The target was a DUF211 domain-containing protein from the TACK group: MSETRESVLITRLVLDVLKPHQPDIVEFSKRLAGVKGVRRVDSSVLEMDAETETVKLIIDGNDLDVEVIGETIKALGGAIHSVDATVVEKIERKR

The starting design was an antibody Fv, numbered sequentially along each chain: VH: EVQLVESGGGLVQPGGSLRLSCAASGFTVGSKGMSWVRQAPGKGPEWVANILVADGLTHYVDSVKGRFTISRDNAKNSLYLQMNSLRAEDTAVYYCARISWYSSAFDYWGQGTLVTVSS VL: DIQMTQSPSSLSASVGDRVTVTCRASEFISYNLNWYQQKPGKAPKVLIYAANRLQSGVPSRFSGSGSGTDFTLTISSLQPEDFATYYCQQIQGDPYTFGQGTKLEIK

Modelled complex:
Amino acid sequence: MSETRESVLITRLVLDVLKPHQPDIVEFSKRLAGVKGVRRVDSSVLEMDAETETVKLIIDGNDLDVEVIGETIKALGGAIHSVDATVVEKIERKR
Amino acid sequence: EVQLVESGGGLVQPGGSLRLSCAASGFTVGSKGMSWVRQAPGKGPEWVANILVADGLTHYVDSVKGRFTISRDNAKNSLYLQMNSLRAEDTAVYYCARISWYSSAFDYWGQGTLVTVSS
Amino acid sequence: DIQMTQSPSSLSASVGDRVTVTCRASEFISYNLNWYQQKPGKAPKVLIYAANRLQSGVPSRFSGSGSGTDFTLTISSLQPEDFATYYCQQIQGDPYTFGQGTKLEIK
């Protein structure tokens, strides 16, 4: 019997997000930072239109759950326009 | 390879009940947002219900609230729709669909199962 | 509920034609719009998300444009496999409503 245990975790996610003007970027970012596993949210407005803002999000953490992050962004009225980068780390090795 | 296979459709009288099943393969059903979408003959699709990853939150279209329940069983890797108090307007093909985490679109669908509510 | 109205309801076109389908939302939905293709007897298949982003595996002849309330799906050079019904869907808020569809026929 072979026991191989590898954990492959997402530790950084970079997103281009289209959000409505409300909630503002501060409230938007605080709500994302409340997601389990998120340690840091770095958000920047890249472009501002009459109805929307384009925001670059850099999300750092331990074992980020992209499903919960996506659900949270959607609940805040945002739409992910692109997934621009990710960092994935392997933290366990079998023998 | 992601696959979704619906079953449990059939003919039922108004006021009756049916339970639809959706067997998932190629992913863990509890790790993704999932949805039921229906399509009446000759009509466009209509979103029915979602079950999300965060806390298993569920959402329903108003016309089915209190009558339909979306649920999942991770051990059987399956999604369910319990349909009670069925009405003629519930007649449709019912699709199981997976919600994309980034686009919120339904990126994988099953083949559908037909539910007919008629006397 | 947000209503989605598609135009035209049907159209005929030849292989090689440029085809345009429109979708109008009854209220502001930003970029929260998806496009689906459905062939008879099959489930819908997503083509475009976030109004203008191409789904992986979808041919580049498909494109989407628009924001707010008015949206367009374009097929730049129609192929035989593109004859289908096309639906838009808003995801701004539940219920996540679809348009009534545009049927695209050959000839």
């Amino acid at each position: 019997m072979s026991e191989t245990r590898e954990s492959v975790l997402i530790t950084r996610l970079v997103l281009d997000v289209l959000k409505p003007h409300q909630p503002d970027i501060v409230e938007f970012s605080k709500r994302l930072a409340g997601v389990k596993g998120v340690r840091r949210v770095d958000s920047s407005v890249l472009e501002m239109d009459a109805e929307t803002e384009t925001v670059k999000l850099i999300i750092d953490g331990n074992d980020l759950d992209v499903e919960v992050i996506g659900e949270t962004i959607k609940a805040l009225g945002g739409a992910i326009h692109s997934v621009d980068a990710t960092v994935v780390e392997k933290i366990e090795r079998k023998r | 390879e992601v696959q979704l296979v619906e079953s449990g459709g059939g003919l039922v009288q108004p006021g009756g009940s049916l339970r639809l099943s959706c067997a998932a393969s190629g992913f863990t059903v509890g790790s993704k947002g999932m949805s039921w979408v229906r399509q009446a003959p000759g009509k466009g699709p209509e979103w029915v219900a979602n079950i999300l990853v965060a806390d298993g939150l569920t959402h329903y279209v108003d016309s089915v609230k209190g009558r339909f329940t979306i649920s999942r069983d991770n051990a059987k890797n399956s999604l369910y729709l319990q349909m009670n108090s069925l009405r003629a307007e519930d007649t449709a093909v019912y699709y199981c669909a997976r919600i994309s985490w980034y686009s919120s679109a339904f990126d994988y669908w099953g083949q559908g199962t037909l539910v007919t509510v008629s006397s | 509920d947000i209503q989605m109205t598609q135009s035209p309801s049907s159209l005929s076109a030849s292989v090689g034609d440029r085809v345009t389908v429109t979708c109008r939302a009854s209220e502001f939905i930003s970029y929260n719009l998806n496009w689906y293709q459905q062939k008879p007897g099959k489930a819908p298949k997503v083509l475009i998300y976030a109004a203008n982003r191409l789904q992986s595996g979808v041919p580049s002849r498909f494109s989407g444009s628009g924001s707010g309330t008015d949206f367009t799906l374009t097929i730049s050079s129609l192929q035989p496999e593109d004859f289908a019904t096309y639906y838009c869907q808003q995801i701004q808020g539940d219920p996540y409503t679809f348009g009534q569809g545009t049927k695209l026929e050959i000839k």

Every structure and outcome here came from prediction, and none from measurement.

## Trial 1: VL S30G and VL Q55E

We begin with VL S30G and VL Q55E. The serine, in CDR-L1, only grazed target T52, and the glutamine, in CDR-L2, had no lasting contact with the target.

The pair was predicted to improve binding and became the parent, the design on which further substitutions were made. The glycine still grazed target T52 and the glutamate found no steady partner, so the contacts left the gain unexplained.

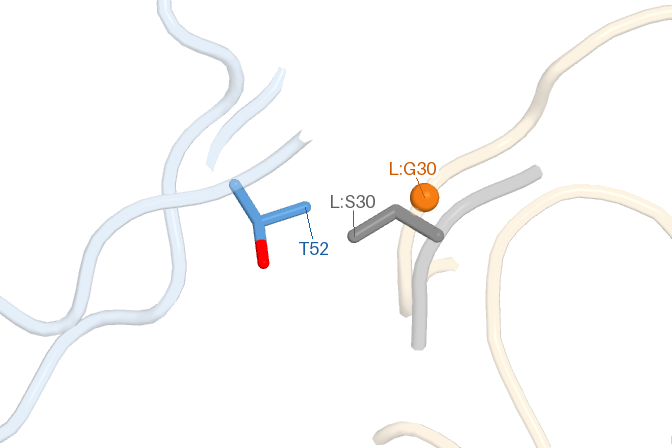
VL S30G beside target T52, with the old side chain in gray, the new in orange and target residues in blue. The close-ups each come from a single predicted structure, whose polar contacts are dashed; the text counts only contacts that most of the models share.

## Trial 2: VH S104G and VL P95V

VH S104G removed a CDR-H3 side chain that rested against target K74, a helix residue. VL P95V replaced a CDR-L3 proline with no steady target contact.

The calculation favored the pair, and both were carried forward. Neither new residue held on to the target, but two hydrogen bonds appeared elsewhere: VL N32 to the backbone of target G78, and the VL G93 backbone to target K74. Perhaps one or both substitutions let the loops settle better around that lysine.

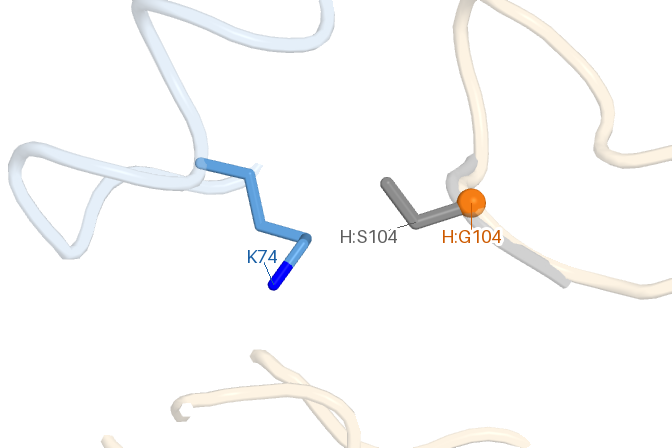
VH S104G beside target K74.

## Trial 3: VL N32G and VL N52L

Next came VL N32G and VL N52L. The first asparagine, in CDR-L1, hydrogen-bonded to the backbone of target loop residues G77 and G78. The second, in CDR-L2, hydrogen-bonded to target H81.

This was predicted to destabilize the complex, so the parent stayed. The glycine lost touch with the target, the leucine merely brushed target H81, and VL I91 stopped packing against target K74. Losing two hydrogen-bonding amides was the likely cost, though their shares could not be separated.

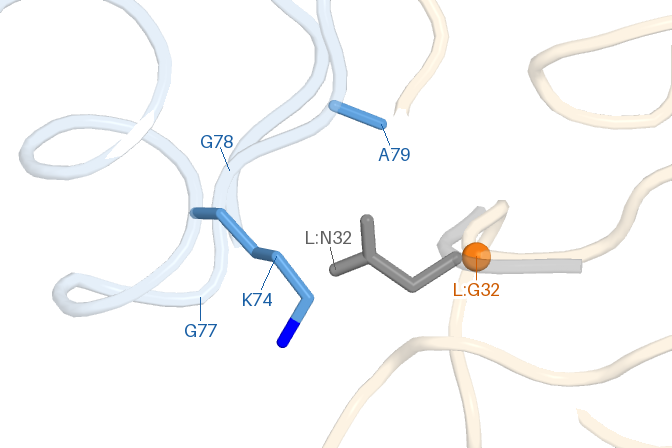
VL N32G with target K74, G77, G78 and A79.

## Trial 4: VL N52K and VL G93D

VL N52K put a positive charge where asparagine had bonded to target H81. VL G93D put a negative one in CDR-L3, where the backbone bonded to target K74.

The variant was disfavored by the calculation and dropped. The aspartate kept the backbone bond, while the new lysine lay against target H81 without a hydrogen bond. That loss may have mattered, as may the loss of glycine's flexibility.

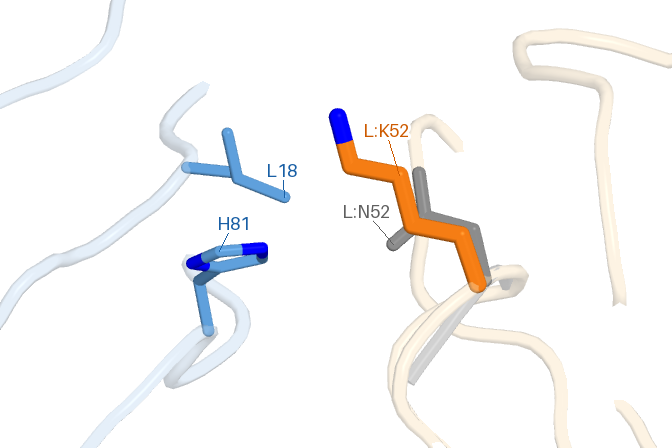
VL N52K with target L18 and H81.

## Trial 5: VH Y102F and VL G30S

VH Y102F took the hydroxyl off a CDR-H3 ring that leaned on target I80. VL G30S restored the original serine in place of a glycine that by now had no steady contact.

Predicted binding was essentially unchanged, and the parent was kept. Phenylalanine still met target I80, suggesting that the hydroxyl was dispensable, and serine skimmed target K19, P20, T52 and G77. Notice that VH W101 lost target L15, and VL N32 its bond to target G78, with no evident net cost.

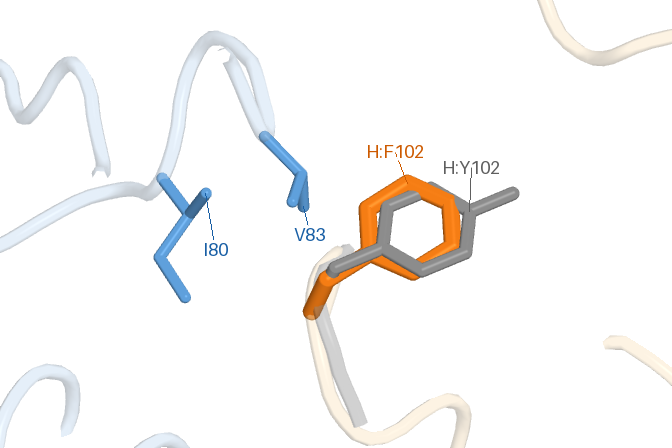
VH Y102F with target I80 and V83.

## Trial 6: VH Y102T and VL R53K

VH Y102T removed the ring beside target I80 altogether. With it came VL R53K in CDR-L2, where arginine lay against target H81 and hydrogen-bonded to its backbone.

The calculation had no real preference, and the parent remained. Lysine reproduced both arginine contacts, as another long, positive side chain might, while threonine only grazed target I80 and V83. Unless the two effects cancelled, the ring contributed little.

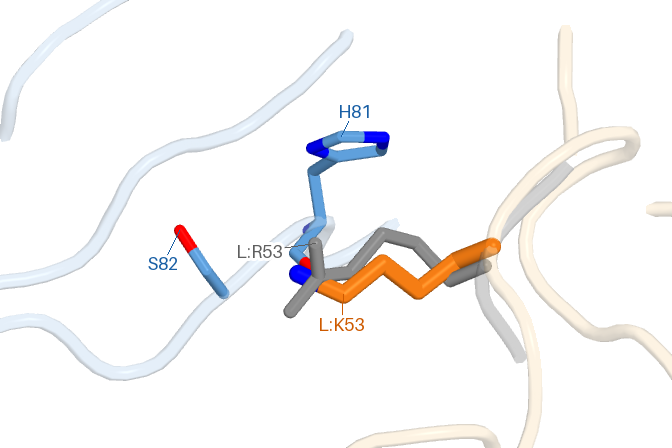
VL R53K with target H81 and S82.

## Trial 7: VH W101H and VL Y31E

This trial combined VH W101H with VL Y31E. The CDR-H3 tryptophan spanned target L13, L15, I80 and V83 on the strands and V66 and E67 on the helix. The CDR-L1 tyrosine touched target L18 and T52.

The pair was predicted to impair binding severely and was discarded. No reliable binding geometry emerged, so there were no new contacts to read. Histidine was plausibly too small and polar for that mostly hydrophobic patch, but a charge near target L18 could also have hurt.

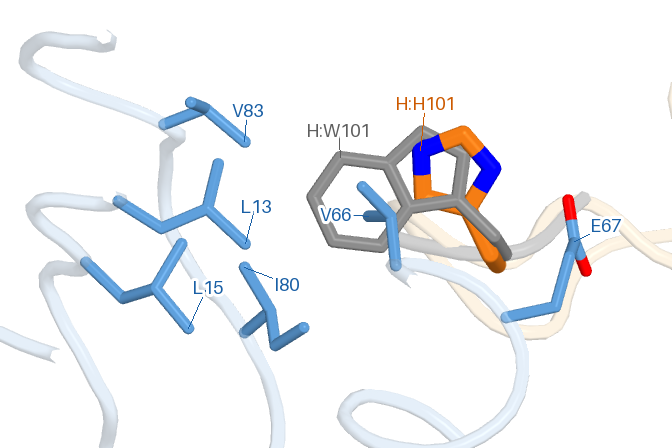
VH W101H with target L13, L15, V66, E67, I80 and V83.

## Trial 8: VH V53F and VH W101F

VH W101F offered that same patch a smaller hydrophobic ring. VH V53F enlarged a CDR-H2 valine that sat against target E67 and V68, its backbone bonded to target E71.

The calculation strongly disfavored this variant, leaving the parent in place. Again the Fv could not be positioned with confidence. Phenylalanine may have covered too little at VH 101, crowded the helix at VH 53, or both.

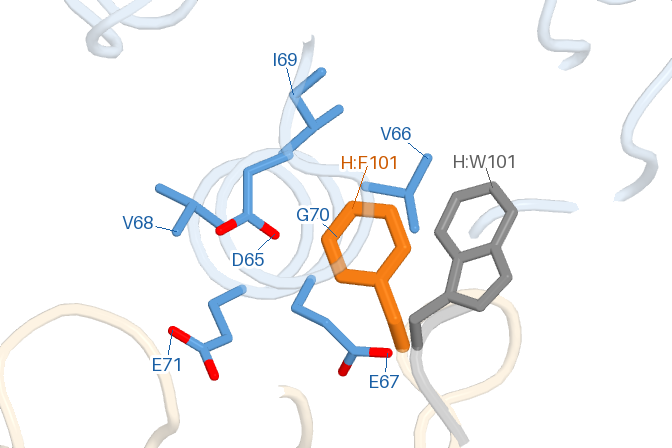
VH W101F, overlaid on the parent's pose, with target residues D65 through E71.

## Trial 9: VH K32N

VH K32N came alone, replacing a CDR-H1 lysine that formed a salt bridge with target E67.

It was predicted to destabilize the complex greatly and was not kept. The modelled arrangement was too uncertain to interpret, but here the effect belonged to a single substitution. Asparagine is shorter and neutral, so the salt bridge had probably served as an anchor.

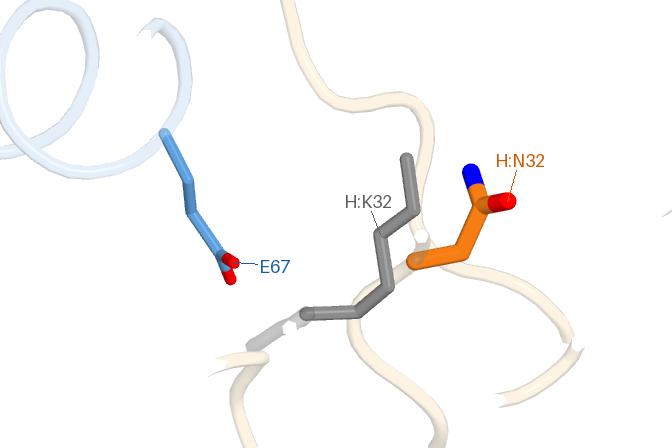
VH K32N beside target E67.

## Trial 10: VH L52Q and VL N52Y

VH L52Q placed a polar side chain where a CDR-H2 leucine rested on target E71. VL N52Y exchanged the asparagine bonded to target H81 for an aromatic residue.

Together they were predicted to impair binding, and the parent stood. Yet glutamine still touched target E71, and tyrosine both packed against target H81 and bonded to it. VL N32 lost its bond to target G78, but trial 5 had tolerated that, so the contacts gave no clear reason.

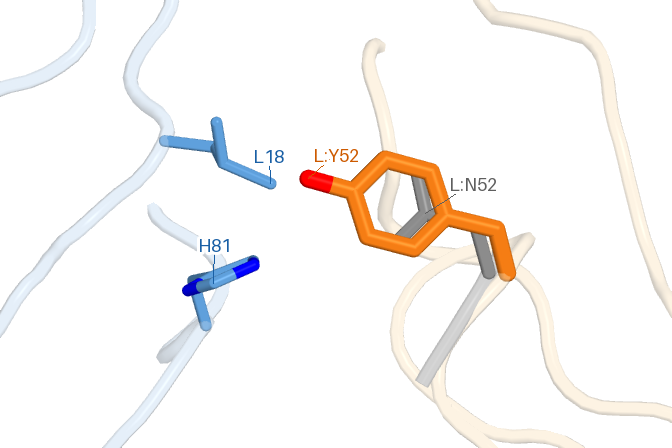
VL N52Y with target L18 and H81.

## Trial 11: VL Y31Q and VL R53H

VL Y31Q replaced the ring lying on target L18 and T52, and VL R53H replaced the arginine that engaged target H81.

The calculation disfavored the pair, and neither was retained. Glutamine kept target L18 and gained a hydrogen bond to H81, but no longer packed against T52. The new histidine preserved the arginine's contacts, while the bond from VL N32 to target G78 disappeared. Less aromatic surface at VL 31 or less positive charge at VL 53 may have been responsible.

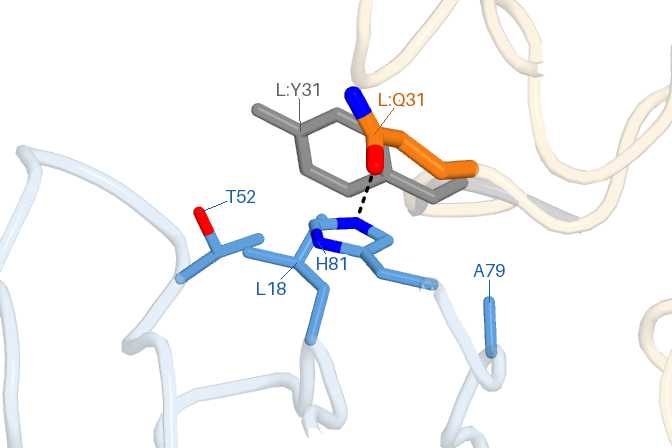
VL Y31Q with target L18, T52, A79 and H81.

## Trial 12: VL I91Q and VL Y96Q

Now to CDR-L3, with VL I91Q and VL Y96Q. Both old residues pressed against target K74, and the isoleucine's backbone also hydrogen-bonded to it.

Predicted stability hardly moved, so the parent was retained. VL Q91 kept both interactions, VL Q96 only brushed the lysine, and VL N32 again let go of target G78. A backbone bond needs no particular side chain, which may partly explain the tolerance.

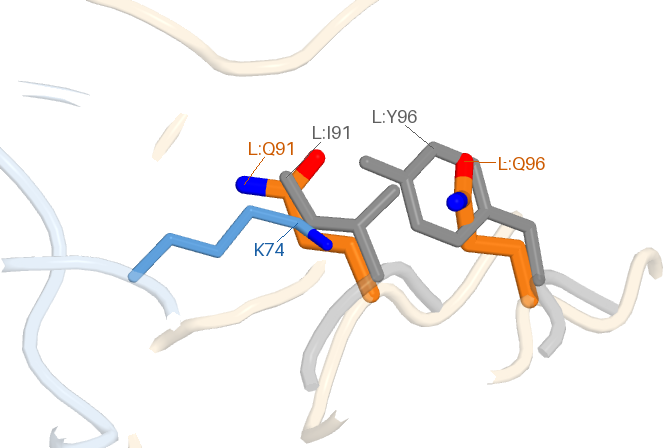
VL I91Q and VL Y96Q with target K74.

## Trial 13: VH S31K and VH V53S

VH S31K added a positive charge where a CDR-H1 serine grazed target E67. VH V53S changed the valine that sat against target E67 and V68.

The combination was predicted to destabilize the complex and was set aside. The lysine, too, only grazed target E67. The new serine kept target E67 and the backbone bond to E71, and added another bond to E71, but lost V68. Elsewhere, VL A50 gained contact with target H81. The additions may not have repaid the lost hydrophobic packing.

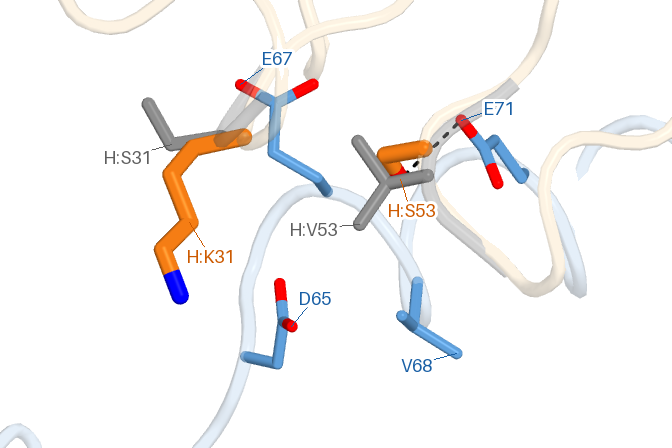
VH V53S and VH S31K with target D65, E67, V68 and E71.

## Trial 14: VH L52Y and VL N52D

VH L52Y enlarged the leucine on target E71, and VL N52D turned the amide bonded to target H81 into an acid.

Binding was predicted to be greatly impaired, and the parent stayed. Both new residues kept those contacts, while VH W101 lost target L15 and VL N32 lost target G78. Trial 5 had absorbed the same two losses, so they hardly explained the drop. The added bulk, or a poorly accommodated negative charge, might have.

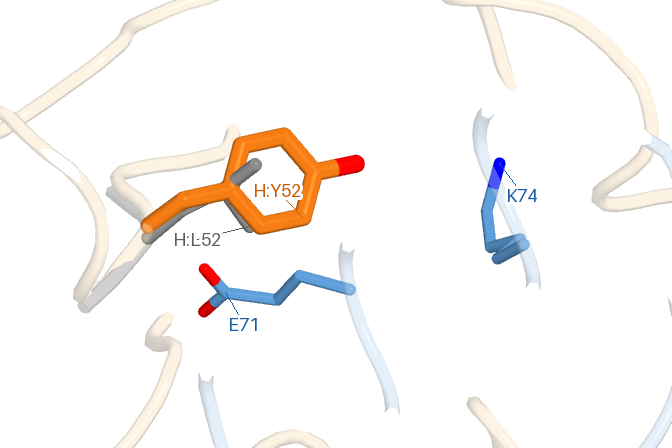
VH L52Y with target E71 and K74.

## Trial 15: VL Q92Y

The lone substitution VL Q92Y replaced a CDR-L3 glutamine that lightly touched target K74 and G77.

It was predicted to stabilize the complex, and the variant became the parent. Tyrosine settled against target G77, and its backbone hydrogen-bonded to target K74. VL F28 gained packing against target T52, although VH W101 lost target L15. Glycine leaves the target's backbone exposed, and a flat ring probably covered it better than glutamine had.

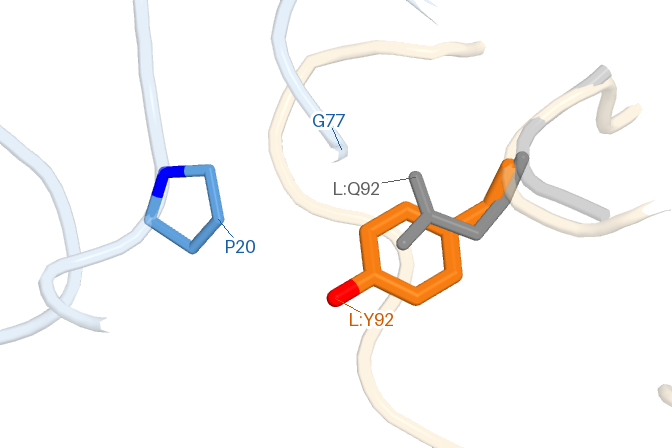
VL Q92Y with target P20 and G77.

## Trial 16: VH G33A and VL R53W

VH G33A added a methyl group in CDR-H1, where glycine skimmed target E67 and E71. VL R53W replaced the arginine bonded to the backbone of target H81.

The calculation disfavored the pair, and the parent was kept. Alanine made the same faint contacts, tryptophan lay against target H81 without the hydrogen bond, and VH V53 lost target V68. The missing bond and charge, or a nudge from the methyl group, could have accounted for it.

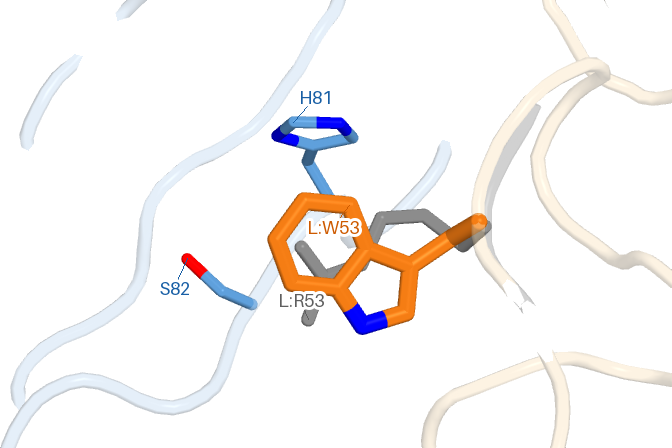
VL R53W with target H81 and S82.

## What the predictions favored

The best design came from trial 15 and carried VH S104G with VL S30G, Q55E, Q92Y and P95V. Its modelled interface was confident, and its predicted binding was greatly improved over the start.

Its sequence was: VH: EVQLVESGGGLVQPGGSLRLSCAASGFTVGSKGMSWVRQAPGKGPEWVANILVADGLTHYVDSVKGRFTISRDNAKNSLYLQMNSLRAEDTAVYYCARISWYSGAFDYWGQGTLVTVSS VL: DIQMTQSPSSLSASVGDRVTVTCRASEFIGYNLNWYQQKPGKAPKVLIYAANRLESGVPSRFSGSGSGTDFTLTISSLQPEDFATYYCQQIYGDVYTFGQGTKLEIK

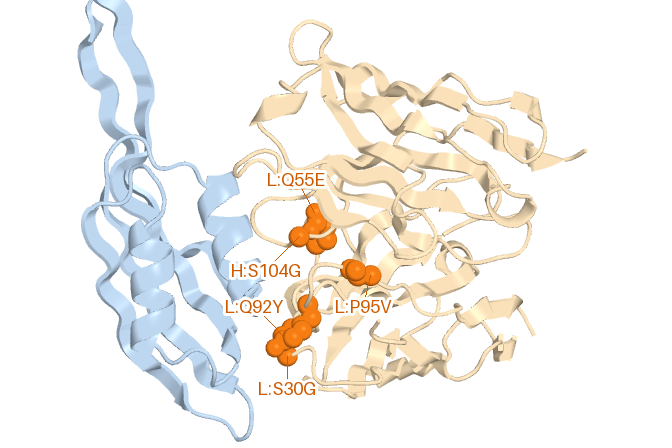
The final complex, with the target in pale blue, the binder in pale orange and side chains that differ from the start as orange spheres.

So what did this target want? Along its helix, the predictions favored a positive VH K32 opposite target E67, the clearest single requirement, and aliphatic VH L52 and V53 against target E71 and V68. On the neighboring hydrophobic patch, they favored the large ring of VH W101.

From VL, they favored backbone hydrogen bonds from positions 91 to 93 to target K74, and tyrosine at 92 over target G77. They also favored an aromatic VL Y31 on target L18, the small amides of VL N32 and N52 at the target's glycine pair and H81 respectively, and a long, positive side chain at VL 53. Apart from VH 32 and VL 92, these side-chain preferences were inferred from paired substitutions.

VH 102, VL 91 and VL 96 appeared to leave room for variation. The predictions argued against neutralizing VH K32, shrinking VH W101, putting bulky or polar residues at VH 52 and 53, and replacing either of those VL asparagines.